# Mutating an antibody Fv against ApaG

The antibody covered a patch of the bacterial protein ApaG made of strands, their adjoining loops and the C-terminal tail. This surface mixed hydrophobic and polar side chains with an arginine and a glutamate. All structures and binding outcomes here were predicted by computer, and none was measured in an experiment.

Target sequence: MSSGDIRITTVPHYLAEHSTPDEQNYVFAYTITIQNHGSASVQLLSRRWLITDANGKVLEVEGEGVVGEQPNIAPGAVFTYTSGVNLATPLGVMEGSYRLVKQDGSEFDTPIAPFRLSLPNLIN

Starting antibody: VH: QITLKESGPTLVKPTQTLTLTCTFSGFSSDDDGIGVSWIRQPPGKALEWLASIMGKDDKFYNPSLKSRLTVTKDTSKNQVVLTMTNMDPVDTATYYCARSVDRKLDYWGQGTLVTVSS VL: DIQMTQSPSSLSTSVGDRVTITCRASQDISDYLAWYQQKPGKAPKLLIYDASNLASGVASRFSGSGSGTDFTFTISSLQPEDVATYFCQQDLRQAHTFGQGTKLEIK

A model of the two together, with the target as the first chain:
Amino acid sequence: MSSGDIRITTVPHYLAEHSTPDEQNYVFAYTITIQNHGSASVQLLSRRWLITDANGKVLEVEGEGVVGEQPNIAPGAVFTYTSGVNLATPLGVMEGSYRLVKQDGSEFDTPIAPFRLSLPNLIN
Amino acid sequence: QITLKESGPTLVKPTQTLTLTCTFSGFSSDDDGIGVSWIRQPPGKALEWLASIMGKDDKFYNPSLKSRLTVTKDTSKNQVVLTMTNMDPVDTATYYCARSVDRKLDYWGQGTLVTVSS
Amino acid sequence: DIQMTQSPSSLSTSVGDRVTITCRASQDISDYLAWYQQKPGKAPKLLIYDASNLASGVASRFSGSGSGTDFTFTISSLQPEDVATYFCQQDLRQAHTFGQGTKLEIK
Repeated sequence: MSSGDIRITTVPHYLAEHSTPDEQNYVFAYTITIQNHGSASVQLLSRRWLITDANGKVLEVEGEGVVGEQPNIAPGAVFTYTSGVNLATPLGVMEGSYRLVKQDGSEFDTPIAPFRLSLPNLIN
Repeated sequence: QITLKESGPTLVKPTQTLTLTCTFSGFSSDDDGIGVSWIRQPPGKALEWLASIMGKDDKFYNPSLKSRLTVTKDTSKNQVVLTMTNMDPVDTATYYCARSVDRKLDYWGQGTLVTVSS
Repeated sequence: DIQMTQSPSSLSTSVGDRVTITCRASQDISDYLAWYQQKPGKAPKLLIYDASNLASGVASRFSGSGSGTDFTFTISSLQPEDVATYFCQQDLRQAHTFGQGTKLEIK
């Protein structure tokens, strides 16, 4: 019934081959997994993203669906997609929400916890 | 072996400009996602991040102090320089430089105490 | 700025005891939290990154957990060399803010 029944996981990945750091263009892919732990089917209607670069510049993105789809996600089912974003800085943060609808027509938002976009260097 | 060491004056008068140099070895400050950060710690108080310089020349500053801070680097000497203007007795602290890897501070210098006497 | 609140501010306990320190963020930082150890007169040392990952060379008695706003740092069996002040730090958003610290002593 609530956003607590929807589990969202995010896996970002830096795309060095598509990036031009000399021109302050850093390209990332992010894979989102949406898992329905509830008892009713939901349909993803729209997305909202807040994207903050390392200089504090914020870009807000809204749109219907994801990757051209408004998937129906049955109980226990998973929907996974990958999309891209570019930043002027090698570090940034994405966060947002999806608007979902249940079979009874009721709508709710489910938050997407903030995740960091960064280059792949490891602590060592 | 990764090392960092802070150098500069230990005593500064109010209103003067502080210049500190971080000399490091064992890594390249030009690698994407790698850099040097400056952090200070007033006696008995919490650590405070001041500034970072990362990758080719990406500079980041604590917004509350940004008007007073400048960070630069000299890649040929493995040095990062912090400049802080208009020093005040409340700026008395131990100043550290540290290696930044994706915002994590994994290697630190020993620190240098800077006293701002009124 | 994201405020980081640590508790307790100080702790005195015995060798072999389990030590627990908490850190709370004023807003969701997912798992972007680090723990540092600072021994008296020394620079801080990174122990835990991304809430739960041990940094290289760190003893396995140290651990971290949590996500979102509530985080826990644990020493499973306190050793004499663990006398230090421990700090959490969020590294999701600027400014990268630190907790006020927890001073750990052995009685």

Numbering is sequential along each chain, and antibody residues are marked heavy or light. Each mutant was made from, and compared with, the best design so far, called the baseline.

## Heavy K104Y and light Q94L

Heavy K104Y with light Q94L scored above the starting design and became the baseline. In CDR-H3, heavy Lys104 had touched target Ile123 but placed a positive charge near target Arg116; the tyrosine made no lasting contact. In CDR-L3, light Leu94 settled against target Ala54, which the glutamine had only grazed. Reduced repulsion, better hydrophobic packing or both may have contributed.

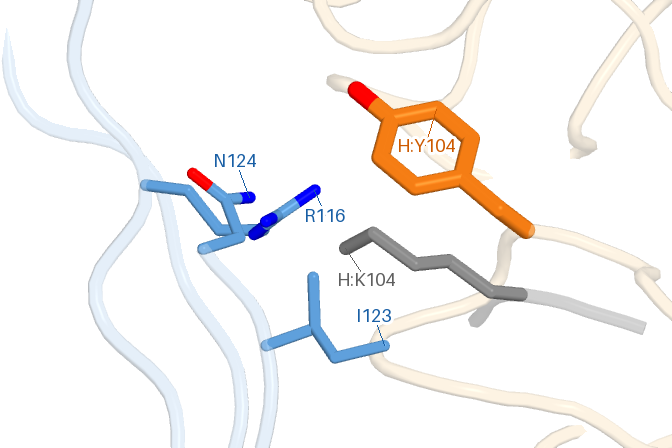
Heavy K104Y near target Arg116, Ile123 and Asn124, with the old side chain gray, the new one orange and target residues blue. These views use one predicted model apiece and draw its polar contacts as dashes; the description keeps to bonds found in a majority of the models.

## Heavy V101I/D102G

The calculation strongly disfavored heavy V101I/D102G and gave no reliable binding arrangement. In the baseline's CDR-H3, heavy Val101 lay against target Ile123, while heavy Asp102 formed a salt bridge with target Arg116 and a hydrogen bond with target Asn121. Glycine removed the carboxylate, a plausible cost, although the larger isoleucine could also have mattered.

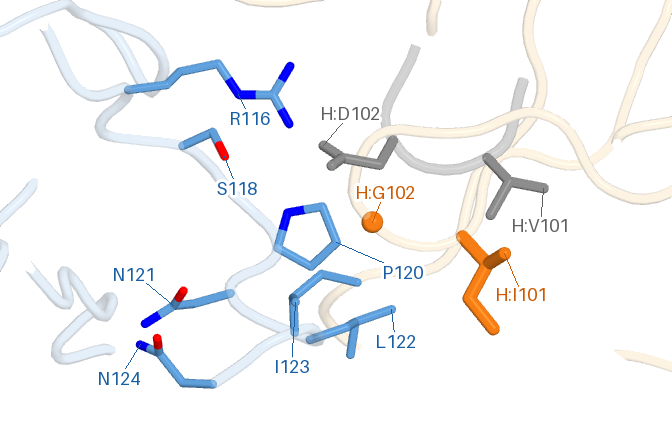
Heavy V101I/D102G near target Arg116, Asn121 and Ile123.

## Light S30W/Y32D/R93I

Light S30W/Y32D/R93I was a far poorer predicted binder, with an uncertain placement. In CDR-L1, light Ser30 and Tyr32 had hydrogen-bonded to the backbones of target Pro114 and Arg116, respectively, and the tyrosine had rested against target Phe115 and Arg116. Light Arg93, in CDR-L3, had paired with target Glu95. Three polar interactions were thus put at risk together.

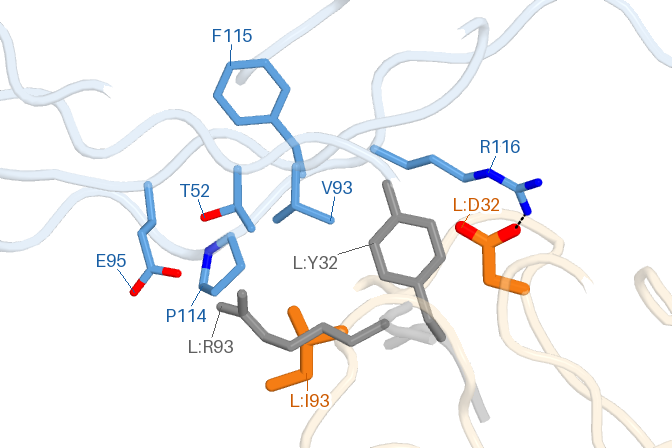
Light Y32D/R93I near target Glu95, Phe115 and Arg116.

## Heavy D102Q and light D91W/L92V

Combining heavy D102Q with light D91W/L92V was predicted to be very harmful, and no dependable complex emerged. Both aspartates had formed salt bridges with target Arg116, while light Leu92, in CDR-L3, had contacted target Val93, Pro114 and Arg116. Depriving the arginine of both acidic partners was a likely, though not isolated, cause.

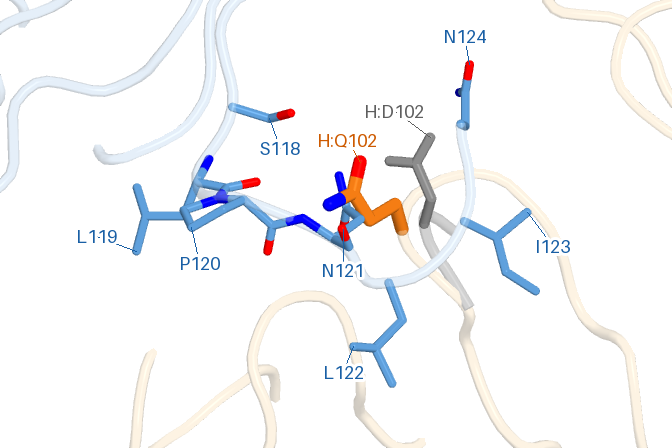
Heavy D102Q, overlaid on the baseline pose, near target Ser118 and Asn121.

## Heavy G33F

Heavy G33F was predicted to be harmless, scoring about level with the baseline, and was not kept. This CDR-H1 glycine had shared a backbone hydrogen bond with target Pro120. Phenylalanine instead leaned on target Leu119 and Pro120, so added packing may have offset the lost bond.

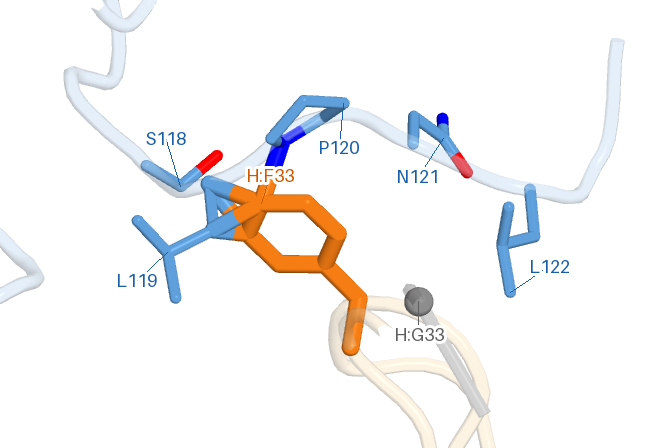
Heavy G33F beside target Leu119 and Pro120.

## Heavy D102F and light S30I

Heavy D102F with light S30I scored far below the baseline and could not be placed reliably. Neither hydrophobic side chain could reproduce the polar links of the originals: the aspartate's to target Arg116 and Asn121, and the serine's to target Pro114.

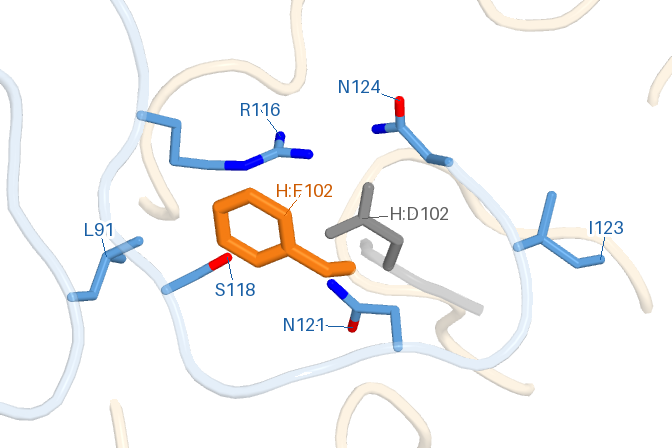
Heavy D102F, overlaid on the baseline pose, near target Arg116 and Asn121.

## Heavy D58S/R103G/L105F

Heavy D58S/R103G/L105F was strongly favored by the calculation and became the baseline. Heavy Arg103 had touched target Leu91 but sat close to target Arg116, so glycine plausibly relieved charge repulsion. Heavy Ser58, in CDR-H2, kept little of the aspartate's contact with target Pro90, and heavy position 105 had no stable contact before or after.

Elsewhere, heavy Asp102 gained packing against target Arg116, heavy Ile34 met target Ile123 and heavy Tyr104 hydrogen-bonded to target Asn124, while light Tyr49 left target Ile123. No single mutation could be credited.

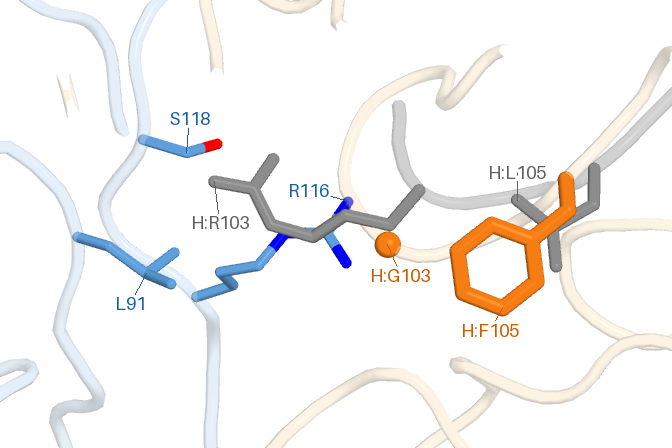
Heavy R103G/L105F near target Leu91, Arg116 and Ser118.

## Light S30F/L92E

Light S30F/L92E was computed to be highly unfavorable, leaving the binding geometry unresolved. Phenylalanine lacked the serine's hydroxyl for bonding to target Pro114. Glutamate brought charge to where leucine had met the nonpolar target Val93 and Pro114, probably a poor match despite the nearby target Arg116.

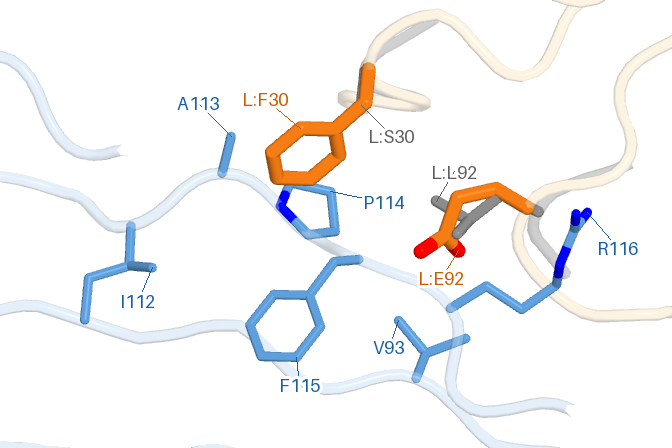
Light S30F/L92E, overlaid on the baseline pose, near target Val93, Pro114 and Arg116.

## Heavy S58L/R99I and light Y32V

Heavy S58L/R99I with light Y32V made a much poorer predicted binder. Heavy Leu58 reached target Tyr26 and Pro90, and heavy position 99 still only brushed target Ile123. Light Val32 touched target Arg116 but lost the tyrosine's hydrogen bond and its contact with target Phe115. The antibody also shifted, separating heavy Phe60 from target Pro90 and Leu91.

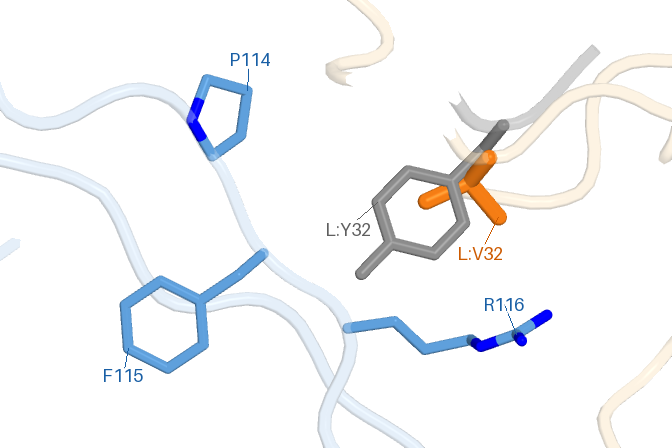
Light Y32V beside target Pro114, Phe115 and Arg116.

## Heavy D106N and light Y49L

The pair heavy D106N and light Y49L scored far below the baseline. Heavy position 106 had no persistent contact in either form. Light Tyr49, a framework residue, had rested against target Asn124; leucine did not, and heavy Tyr104 lost its bond to that asparagine too. A looser hold on the tail may explain the drop.

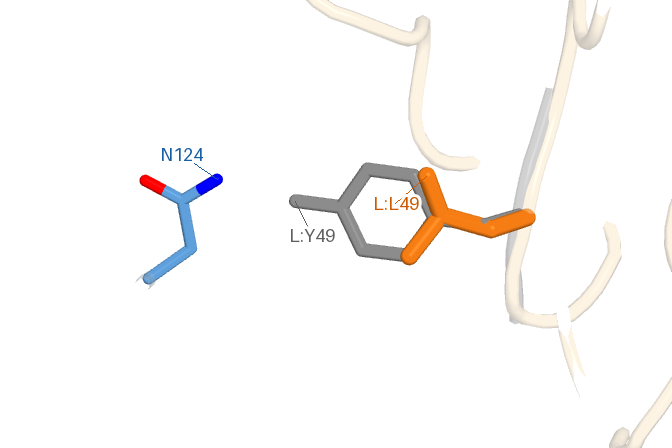
Light Y49L near target Asn124.

## Heavy G33N and light S30G/R93H

The calculation heavily disfavored heavy G33N with light S30G/R93H. Heavy Asn33 gained a hydrogen bond to the backbone of target Pro120. However, light Gly30 lost the bond to target Pro114, and light His93 kept contact with target Val93 but lost the salt bridge to target Glu95. The losses apparently outweighed the gain.

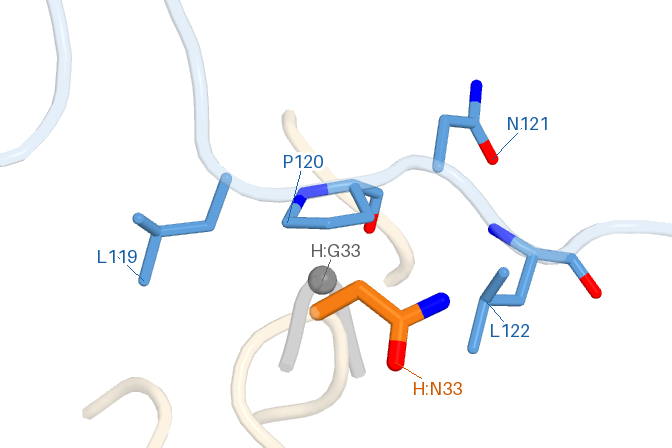
Heavy G33N beside target Pro120 and Leu122.

## Light R93N

Light R93N alone was predicted to be very harmful and yielded no trustworthy complex. Arginine had lain against target Val93 while pairing with target Glu95. The shorter, neutral asparagine probably lacked both the reach and the charge, consistent with the earlier isoleucine and histidine mutants.

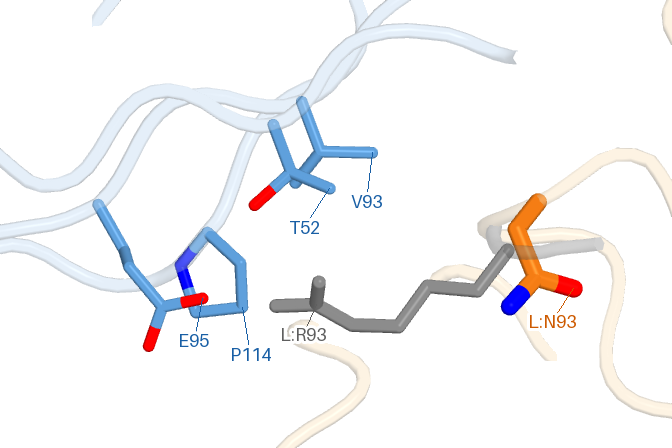
Light R93N near target Val93 and Glu95.

## Heavy D32V and light Y49K/L94M

Heavy D32V with light Y49K/L94M was computed to be strongly unfavorable. Heavy Val32 extended its CDR-H1 contact from target Leu119 to Pro120 and Leu122, and light Met94 preserved packing against target Ala54 and Leu91. But light Lys49 lost target Asn124, and the unmutated heavy Asp102 lost its links to target Arg116 and Asn121, suggesting an indirect cost.

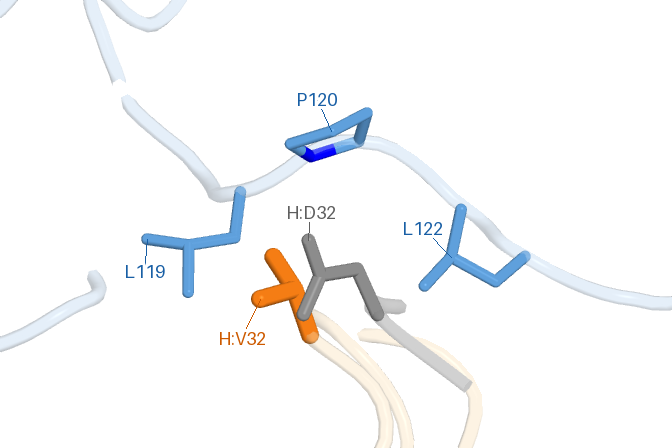
Heavy D32V beside target Leu119, Pro120 and Leu122.

## Heavy D102I

On its own, heavy D102I scored far below the baseline. Isoleucine touched target Arg116 and Ser118 but offered neither the salt bridge nor the hydrogen bond to target Asn121. Contacts with target Asn124 also disappeared. Together with the glycine, glutamine and phenylalanine mutants, this pointed to a need for the carboxylate.

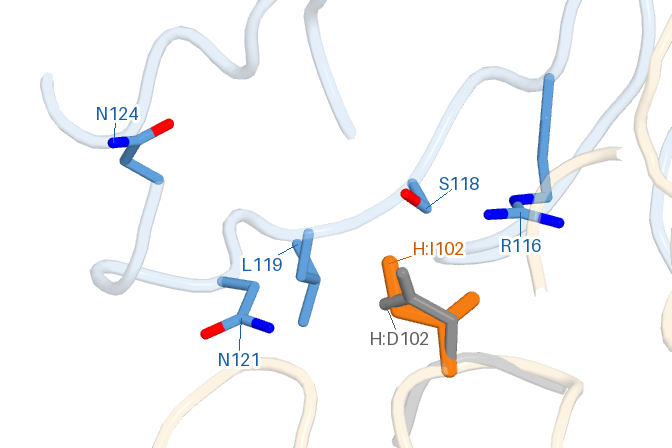
Heavy D102I near target Arg116, Ser118 and Asn121.

## Light H96Y

Light H96Y was predicted to be helpful and became the baseline. The CDR-L3 histidine had made no stable contact, and tyrosine only skimmed target Leu91. The contacts did not explain the gain.

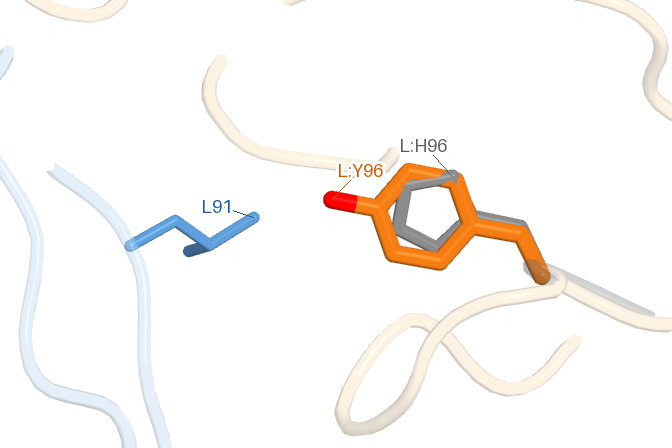
Light H96Y near target Leu91.

## Heavy G33P

Heavy G33P was a far poorer predicted binder. Glycine had only grazed the tail, whereas proline pressed against target Pro120, Asn121 and Leu122. Meanwhile, heavy Ile34 lost target Ile123, and heavy Val101 and Asp102 lost their links to target Asn121. Since phenylalanine had been tolerated in an earlier baseline, backbone restriction seemed a likelier cause than bulk.

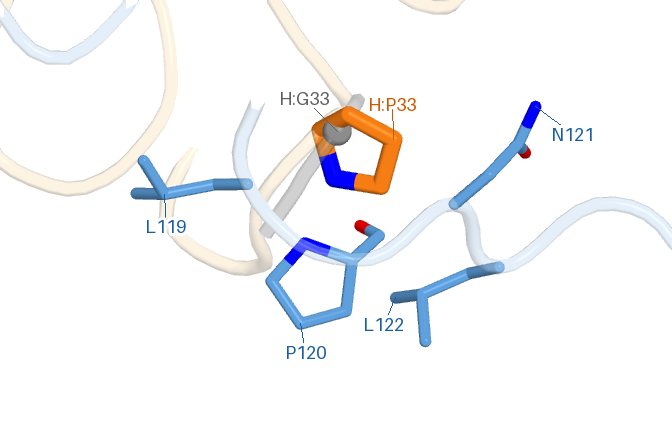
Heavy G33P beside target Pro120, Asn121 and Leu122.

## The final design and what ApaG wants

The best design carried heavy D58S/R103G/K104Y/L105F and light Q94L/H96Y. It scored far above the start, with a confidently modelled interface.

Final antibody: VH: QITLKESGPTLVKPTQTLTLTCTFSGFSSDDDGIGVSWIRQPPGKALEWLASIMGKDSKFYNPSLKSRLTVTKDTSKNQVVLTMTNMDPVDTATYYCARSVDGYFDYWGQGTLVTVSS VL: DIQMTQSPSSLSTSVGDRVTITCRASQDISDYLAWYQQKPGKAPKLLIYDASNLASGVASRFSGSGSGTDFTFTISSLQPEDVATYFCQQDLRLAYTFGQGTKLEIK

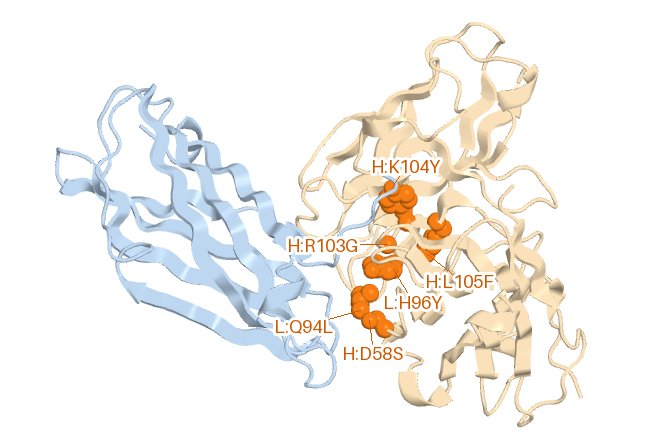
The final complex, with the target pale blue, the antibody pale orange and side chains differing from the start as orange spheres.

The predictions favored surrounding target Arg116 with acidic side chains, heavy Asp102 and light Asp91, and meeting target Glu95 with the long, positive light Arg93. Single mutations supported heavy Asp102 and light Arg93 most directly.

Evidence from combined mutations favored light Ser30 and Tyr32 for bonding to the target backbone, leucines at light 92 and 94 for the hydrophobic patch, and tyrosines at light 49 and heavy 104 for target Asn124. The predictions argued against positive charge at heavy 103 and 104, proline at heavy 33, and extra packing bought at the expense of a salt bridge.